Interviewer: The target is an antibiotic biosynthesis monooxygenase from Paenibacillus terrigena, or possibly one domain of it: MIVVTNTIQIRKGHGESIAERFQNPKGVHHMPGFISMELWLTQNLEECDEIKVNTTWENREAFDGWVKSDSFKQSHGDRNKAQAERSENTADGSEEGPIILGNKISMHTVLFTVDAEPVKA

The starting binder is a nanobody: QVQLVESGGGSVQAGGSLRLSCAASGVVSRIKEMGWFRQAPGKQREFVAAIGVRDGVTYYADSVKGRFTITRDNAKNTMYLQMDSLKPEDTAVYYCNALVRDSKYRLRQYWGQGTQVTVSS

Here is the predicted structure of the unmutated complex.
Amino acid sequence: MIVVTNTIQIRKGHGESIAERFQNPKGVHHMPGFISMELWLTQNLEECDEIKVNTTWENREAFDGWVKSDSFKQSHGDRNKAQAERSENTADGSEEGPIILGNKISMHTVLFTVDAEPVKA
Amino acid sequence: QVQLVESGGGSVQAGGSLRLSCAASGVVSRIKEMGWFRQAPGKQREFVAAIGVRDGVTYYADSVKGRFTITRDNAKNTMYLQMDSLKPEDTAVYYCNALVRDSKYRLRQYWGQGTQVTVSS
Repeated sequence: MIVVTNTIQIRKGHGESIAERFQNPKGVHHMPGFISMELWLTQNLEECDEIKVNTTWENREAFDGWVKSDSFKQSHGDRNKAQAERSENTADGSEEGPIILGNKISMHTVLFTVDAEPVKA
Repeated sequence: QVQLVESGGGSVQAGGSLRLSCAASGVVSRIKEMGWFRQAPGKQREFVAAIGVRDGVTYYADSVKGRFTITRDNAKNTMYLQMDSLKPEDTAVYYCNALVRDSKYRLRQYWGQGTQVTVSS
């Protein structure tokens, strides 16, 4: 079981707005071997905002299958659109420049998990 | 909390057509996407088609493109799968799926009980 983390650095004040674009998965949840997705908004930053897009997969082959899929290409289009957006609001003295500042991908092997007591249906 | 009820399954000869329906009830205002998956005996469950509730954007597996059409009646909270040019390889249990925002923090997939589609040579 693996977790793939996409850490996206965002111009300060824009993190929640960008996060809304990721709230509906665009086909990753259709993929064989997909387990879960979580979107995290990083707290206590001073210089920028940050979100982390975490996907959990049965194995590396399942993740690689998604990267090659049409679902990935469609998700890539939305990310490119968000990355091309610029800060244009000058009414309150806001800064100019790209809203998406960069991203970094990291991969993690899940060594073990301890679950809370199961919730009965 | 969302309940899904499939209908329209059955037996048909190759080249024939069937139309599946999936009626959603419960907290339907929180549904983000509806779709179909299928599982043949001894195989992994696979994605067939999906439709976004808000944007109406459709997604299809390559194996069904040009033969299957997904639509949704927003007023009835009902999704349809028109299956044309059916092949024996389309024989499976078809599951309705809904992606639902259960809370501020959670998207969950809900599943129907499935409907059998059998395509004879």

Where do they meet?

Designer: Around the target's His29 and His30. Binder Glu33 hydrogen-bonds to both, Phe37 and Phe47 rest against His30, and Leu99 and Gln109 lie against His29. Numbering is sequential along each chain, with no antibody scheme. All structures and binding effects here are model predictions, not experimental findings. Each design makes swaps in the incumbent, the best binder so far.

Interviewer: After Tyr59 to Asp and Leu107 to Trp, does the binder attach better?

Designer: No, less well, as predicted. Tyr59 in CDR2 grazes target Lys26 and Gln74, and Leu107 in CDR3 brushes target Gln23, Asn24 and Pro25. The variant has no reliable pose, so new contacts are unknown.

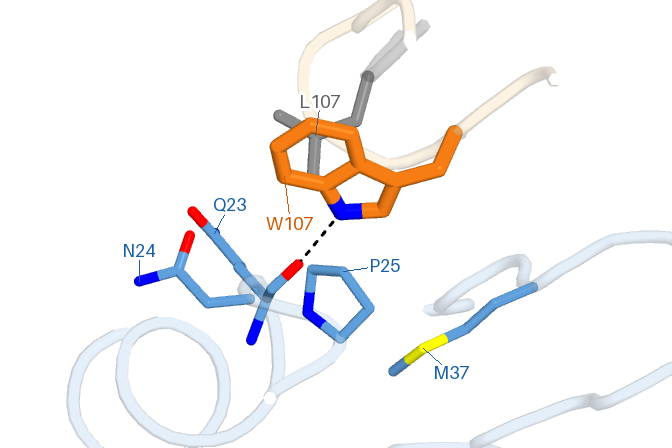
Leu107 to Trp near target Gln23, Asn24, Pro25 and Met37, with the old side chain gray, the new orange and target residues blue. Here and below, any dashes link polar atoms that lie close in one sampled model; the text goes by what most predictions agree on, which may be fewer bonds.

Interviewer: Does binding survive Lys32 to Ser and Glu33 to Ser intact?

Designer: No, predicted binding weakens. In CDR1, Lys32 only skims target Asn24, but Glu33 bonds to both histidines. Serine may be too short to replace it, though the paired swaps and uncertain pose leave that open.

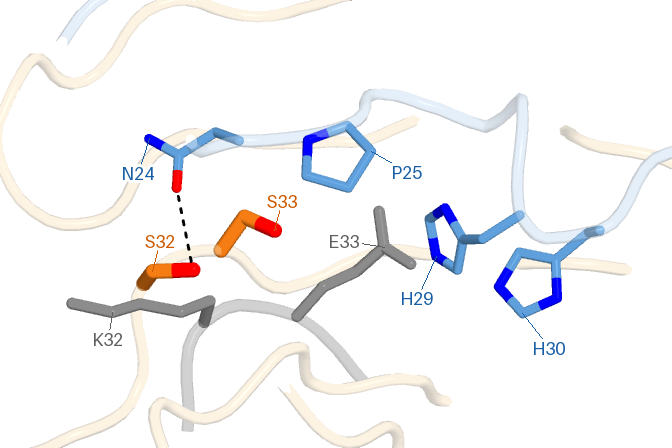
Lys32 to Ser and Glu33 to Ser near target Asn24, Pro25, His29 and His30.

Interviewer: Gain, loss or no change from Glu33 to Gly and Leu99 to Met?

Designer: A predicted loss. Glycine removes the carboxylate that bonds to the histidines, and methionine puts a more flexible chain where CDR3 meets target Pro25 and His29. Either could explain the unsettled pose.

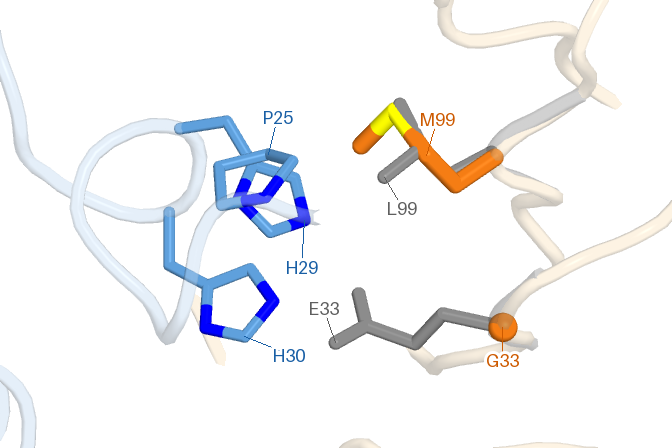
Glu33 to Gly and Leu99 to Met on the incumbent's pose, near target Pro25, His29 and His30.

Interviewer: Does Arg106 to Ser make it attach better?

Designer: No, it is modelled to attach less well, with no dependable placement. This CDR3 arginine has no steady target contact, so the contacts don't explain it.

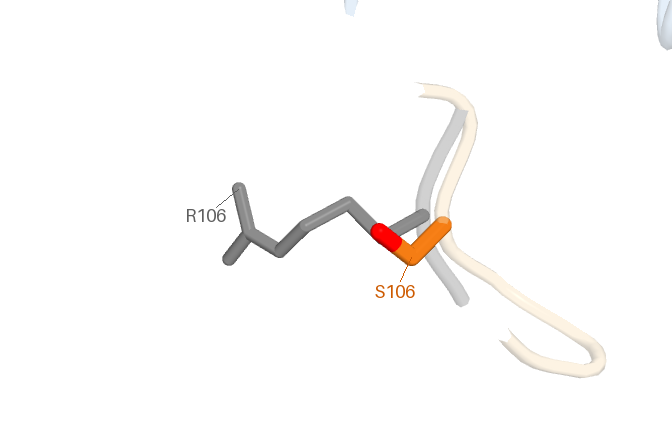
Arg106 to Ser on the incumbent's pose, with no target residue close enough to draw.

Interviewer: Is binding intact after Tyr59 to His and Leu99 to Met?

Designer: No, it is expected to weaken, and the pose is unclear. Tyr59 is peripheral, while Leu99 sits against target Pro25 and His29. Methionine recurs in a losing pair, which is suggestive but doesn't isolate it.

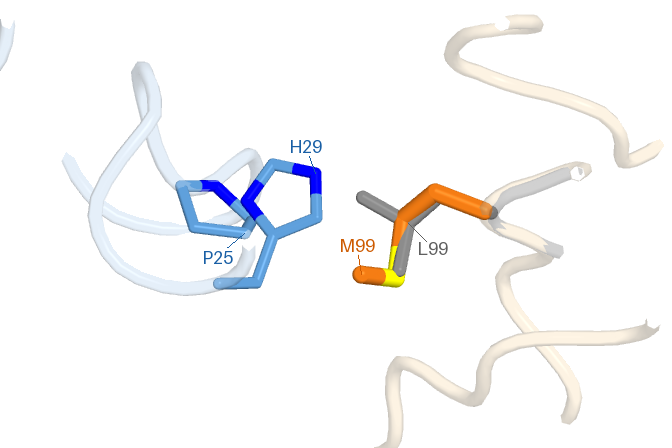
Leu99 to Met on the incumbent's pose, near target Pro25 and His29.

Interviewer: Gain, loss or no change from Leu99 to Gly?

Designer: A computed loss, from one swap. Glycine has no side chain to cover target Pro25 and His29, and it loosens the backbone. No convincing pose emerges, so leucine's packing probably matters.

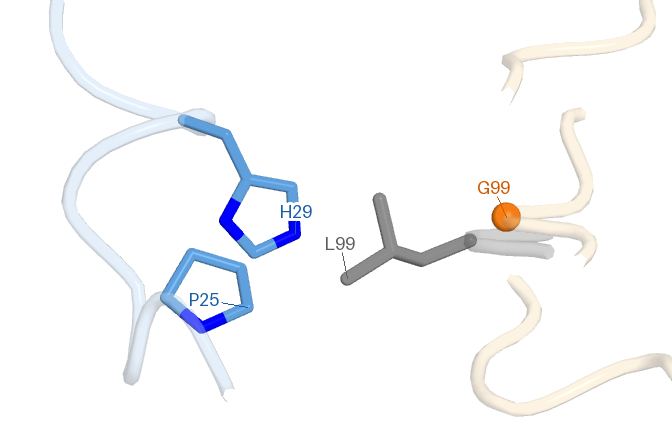
Leu99 to Gly beside target Pro25 and His29.

Interviewer: Does it attach better with Leu107 to Arg?

Designer: No, about as before in the prediction. Arginine trades a glancing contact for a hydrogen bond to target Gln23. Such bonds compete with water, which may be why it adds nothing clear. Leucine stays.

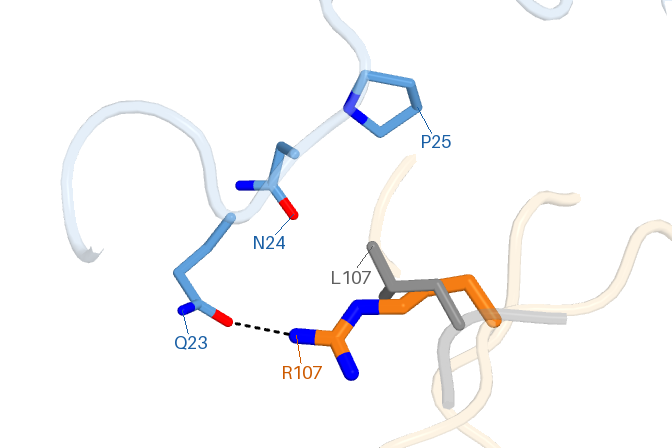
Leu107 to Arg beside target Gln23, Asn24 and Pro25.

Interviewer: Does binding survive Glu33 to Arg and Arg101 to Lys intact?

Designer: No, modelled binding weakens. Arginine reverses the charge facing the target histidines and cannot accept their hydrogen bonds. Lysine might also lose the bond from Arg101, in CDR3, to target Gln23's backbone. The resulting pose is too uncertain to tell.

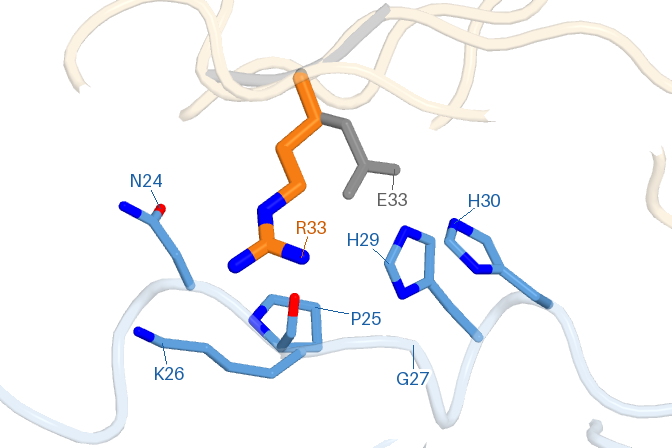
Glu33 to Arg on the incumbent's pose, near target Asn24 through Gly27, His29 and His30.

Interviewer: Gain, loss or no change from Tyr59 to Phe and Leu99 to Ile?

Designer: A predicted loss, without a trustworthy pose. Phenylalanine drops a hydroxyl near target Lys26 and Gln74. Isoleucine branches closer to the backbone than leucine and may fit target Pro25 and His29 differently. Neither can be singled out.

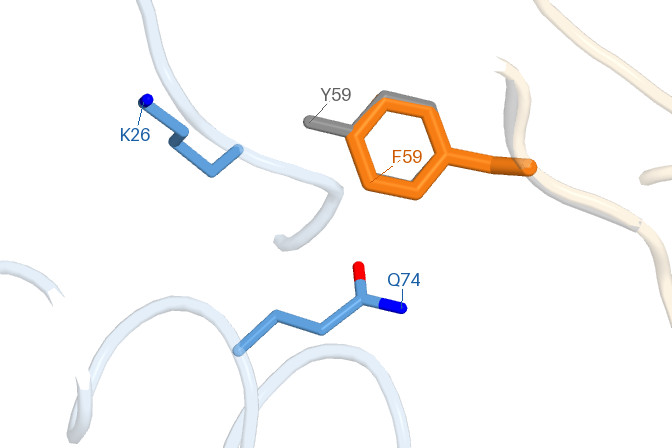
Tyr59 to Phe on the incumbent's pose, near target Lys26 and Gln74.

Interviewer: After Leu107 to Ile, does it attach better?

Designer: No, it is expected to attach about as before. Isoleucine still only brushes target Gln23 and Pro25, although binder Lys32 gains a hydrogen bond to target Asn24. The incumbent stands.

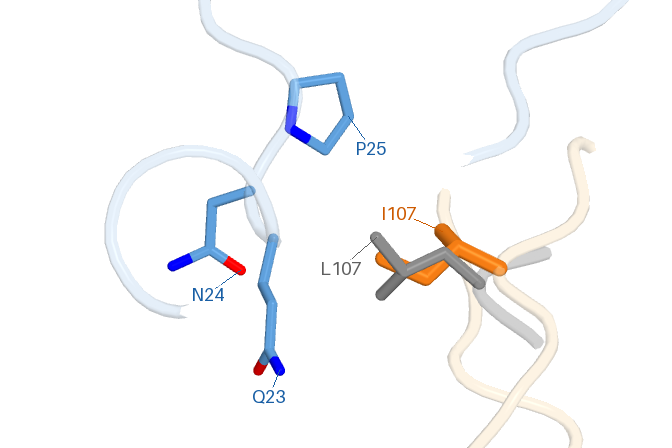
Leu107 to Ile beside target Gln23, Asn24 and Pro25.

Interviewer: Is binding intact after Ala50 to Val and Leu99 to Arg?

Designer: No, computed binding weakens and the placement becomes doubtful. Valine adds bulk where CDR2 grazes target His30, and arginine brings charge to leucine's spot against target Pro25 and His29. Either might disturb the fit.

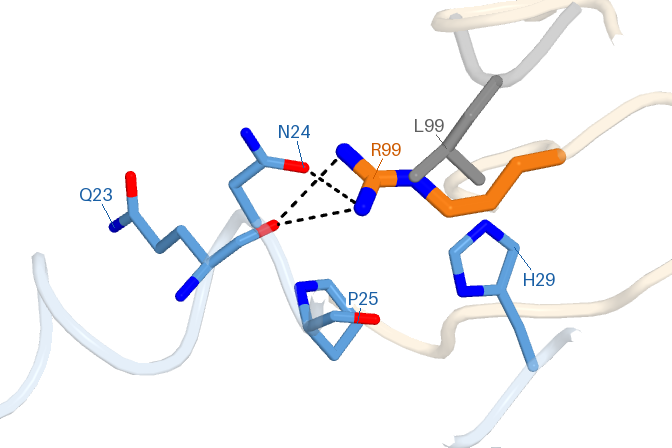
Leu99 to Arg near target Gln23, Asn24, Pro25 and His29.

Interviewer: Gain, loss or no change from Gln109 to Met?

Designer: A predicted gain, making this the incumbent. In CDR3, glutamine lies against target His29. Methionine keeps that contact, reaches target Phe34 and forms a backbone hydrogen bond with target Ile35, on a strand. A flexible nonpolar chain plausibly suits those rings better than an amide.

The pose also shifts. Binder Lys32 bonds to target Asn24, while binder Gln44 and Ala50 settle against target Pro32 and His30 respectively. Binder Leu99 leaves Pro25, and binder Asp62 moves away from the like charge of target Asp70.

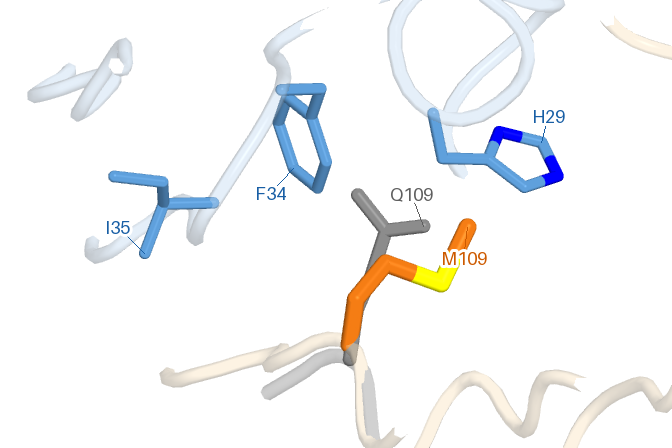
Gln109 to Met, with the old binder laid onto the new pose, near target His29, Phe34 and Ile35.

Interviewer: Does it attach better with Arg101 to Phe and Arg106 to Lys?

Designer: Yes, it is modelled to attach better, and both swaps carry forward. Phenylalanine replaces a hydrogen bond to target Gln23's backbone with packing against that residue, and binder Lys104 now bonds to Gln23 through backbone. Arg106 meets target Glu38 in the shifted pose, and lysine keeps that contact and the complementary charge. Binder Lys32 packs against Asn24, while Met109 loses Phe34. The credit can't be divided between the swaps.

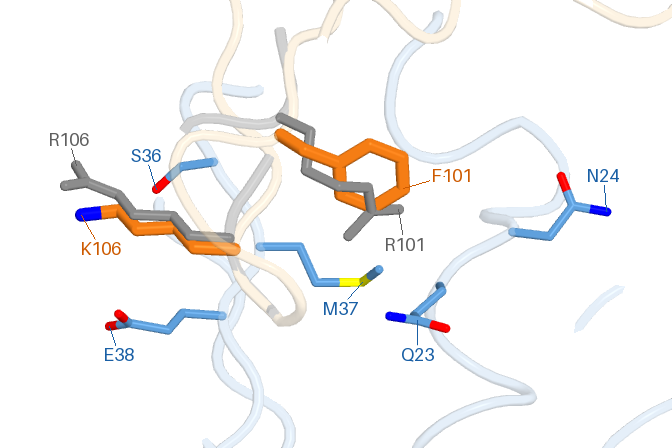
Arg101 to Phe and Arg106 to Lys near target Gln23, Asn24, Ser36, Met37 and Glu38.

Interviewer: Does binding survive Tyr105 to Pro intact?

Designer: No, predicted binding weakens sharply. This CDR3 tyrosine lies against target Ala19 and Leu39 and shares a backbone hydrogen bond with Leu39. Proline lacks both the aromatic ring and a backbone NH, which may explain why no clear pose remains.

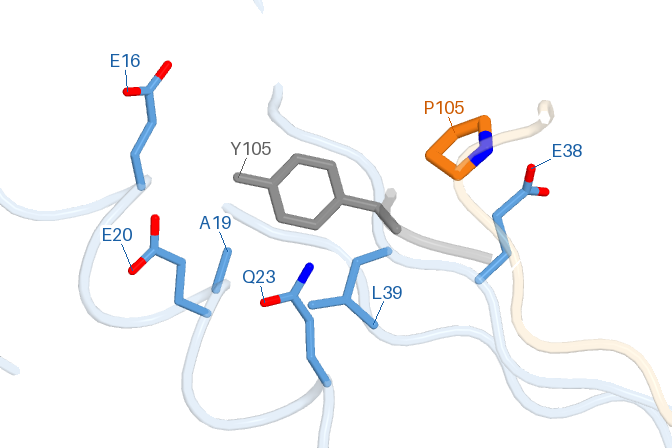
Tyr105 to Pro on the incumbent's pose, near target Ala19, Glu20, Gln23 and Leu39.

Interviewer: Gain, loss or no change from Tyr105 to Leu and Lys106 to Arg?

Designer: A large computed loss, with no reliable pose. Leucine could keep the backbone bond but offers less surface to target Ala19 and Leu39. Arginine faces target Glu38 in an earlier incumbent, so I suspect the missing ring, though it isn't isolated.

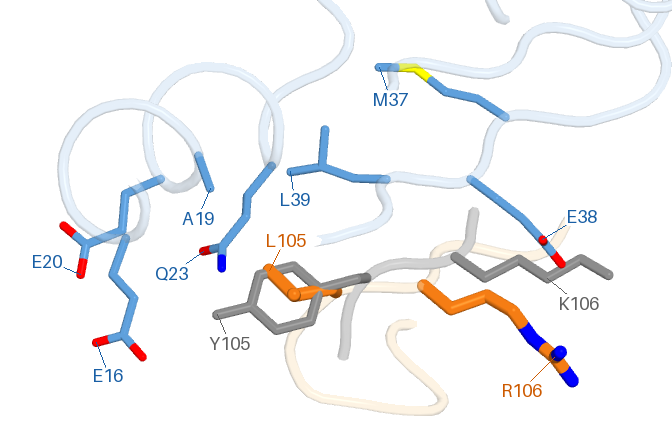
Tyr105 to Leu and Lys106 to Arg near target Ala19, Gln23, Glu38 and Leu39.

Interviewer: After Tyr59 to His and Tyr105 to Trp, does it attach better?

Designer: Yes, it is predicted to, and this becomes the incumbent. Tryptophan keeps tyrosine's contacts and backbone bond, and its broader ring also reaches target Glu20 and Gln23 on the helix. Histidine rests against target His30, as Tyr59 does in this pose. The added contacts point toward tryptophan, but the swaps come together.

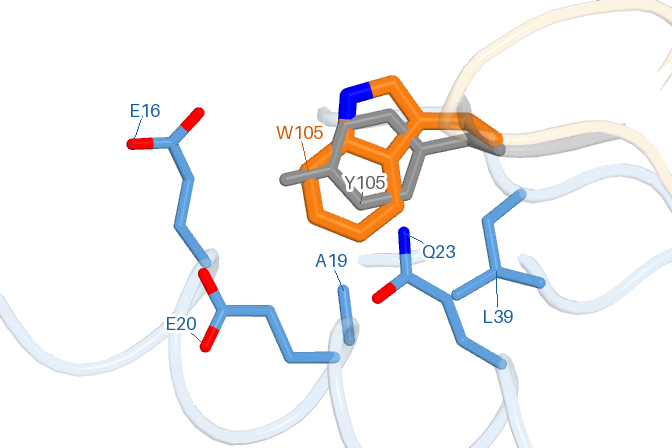
Tyr105 to Trp beside target Glu16, Ala19, Glu20, Gln23 and Leu39.

Interviewer: Is binding intact after Leu99 to Asp and Leu107 to Pro?

Designer: No, it is expected to weaken greatly, and the pose is lost. Aspartate puts charge where leucine covers target His29. Leu107 now packs against target Gln23 and Pro25 and shares a backbone hydrogen bond with target Met37, which proline could disrupt. Both may contribute.

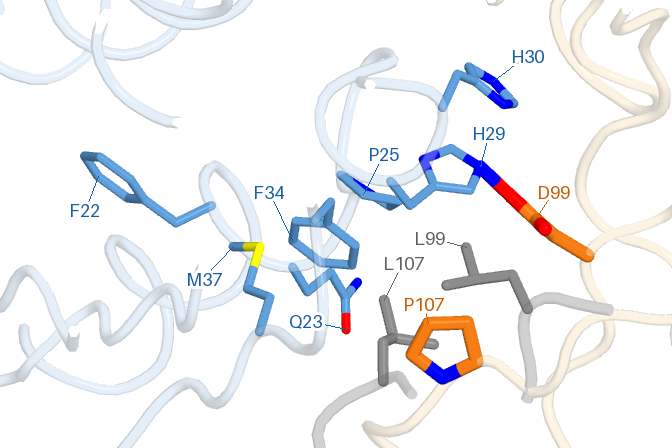
Leu99 to Asp and Leu107 to Pro near target Gln23, Pro25, His29 and Met37.

Interviewer: Which design comes out best overall?

Designer: The one carrying Tyr59 to His, Arg101 to Phe, Tyr105 to Trp, Arg106 to Lys and Gln109 to Met. Its predicted binding is far better than the start's, and its modelled interface is confident.

Its sequence is: QVQLVESGGGSVQAGGSLRLSCAASGVVSRIKEMGWFRQAPGKQREFVAAIGVRDGVTHYADSVKGRFTITRDNAKNTMYLQMDSLKPEDTAVYYCNALVFDSKWKLRMYWGQGTQVTVSS

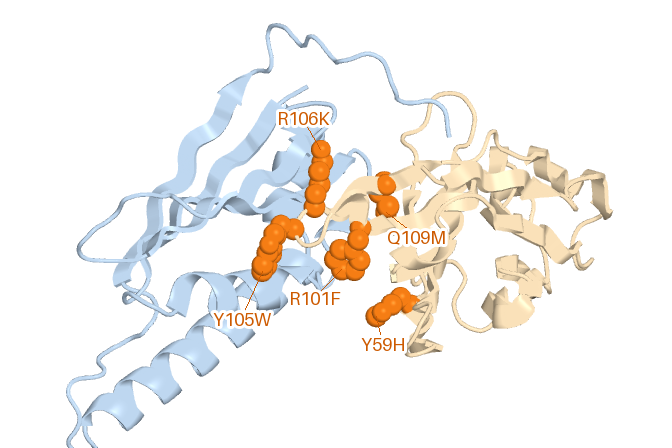
The whole final complex, with the target pale blue, the binder pale orange and side chains that differ from the start as orange spheres.

Interviewer: What does this target want from a binder?

Designer: The predictions favor a CDR3 running along the target's strand, with binder Trp105, Leu107 and Met109 making backbone hydrogen bonds to target Leu39, Met37 and Ile35. They favor a large aromatic at binder position 105 and methionine at 109, which touches target His29 and Phe34 in the final model. Binder Phe101 against target Gln23 and Lys106 beside Glu38 are favored as a pair.

Around the target's histidines, they favor keeping binder Glu33 for hydrogen bonds and Leu99 for packing on His29, with Phe37, Phe47, Ala50 and His59 surrounding His30. They argue against proline in the strand-pairing stretch, a smaller side chain at 105, and replacing Glu33 or Leu99, though much of that evidence comes from paired swaps.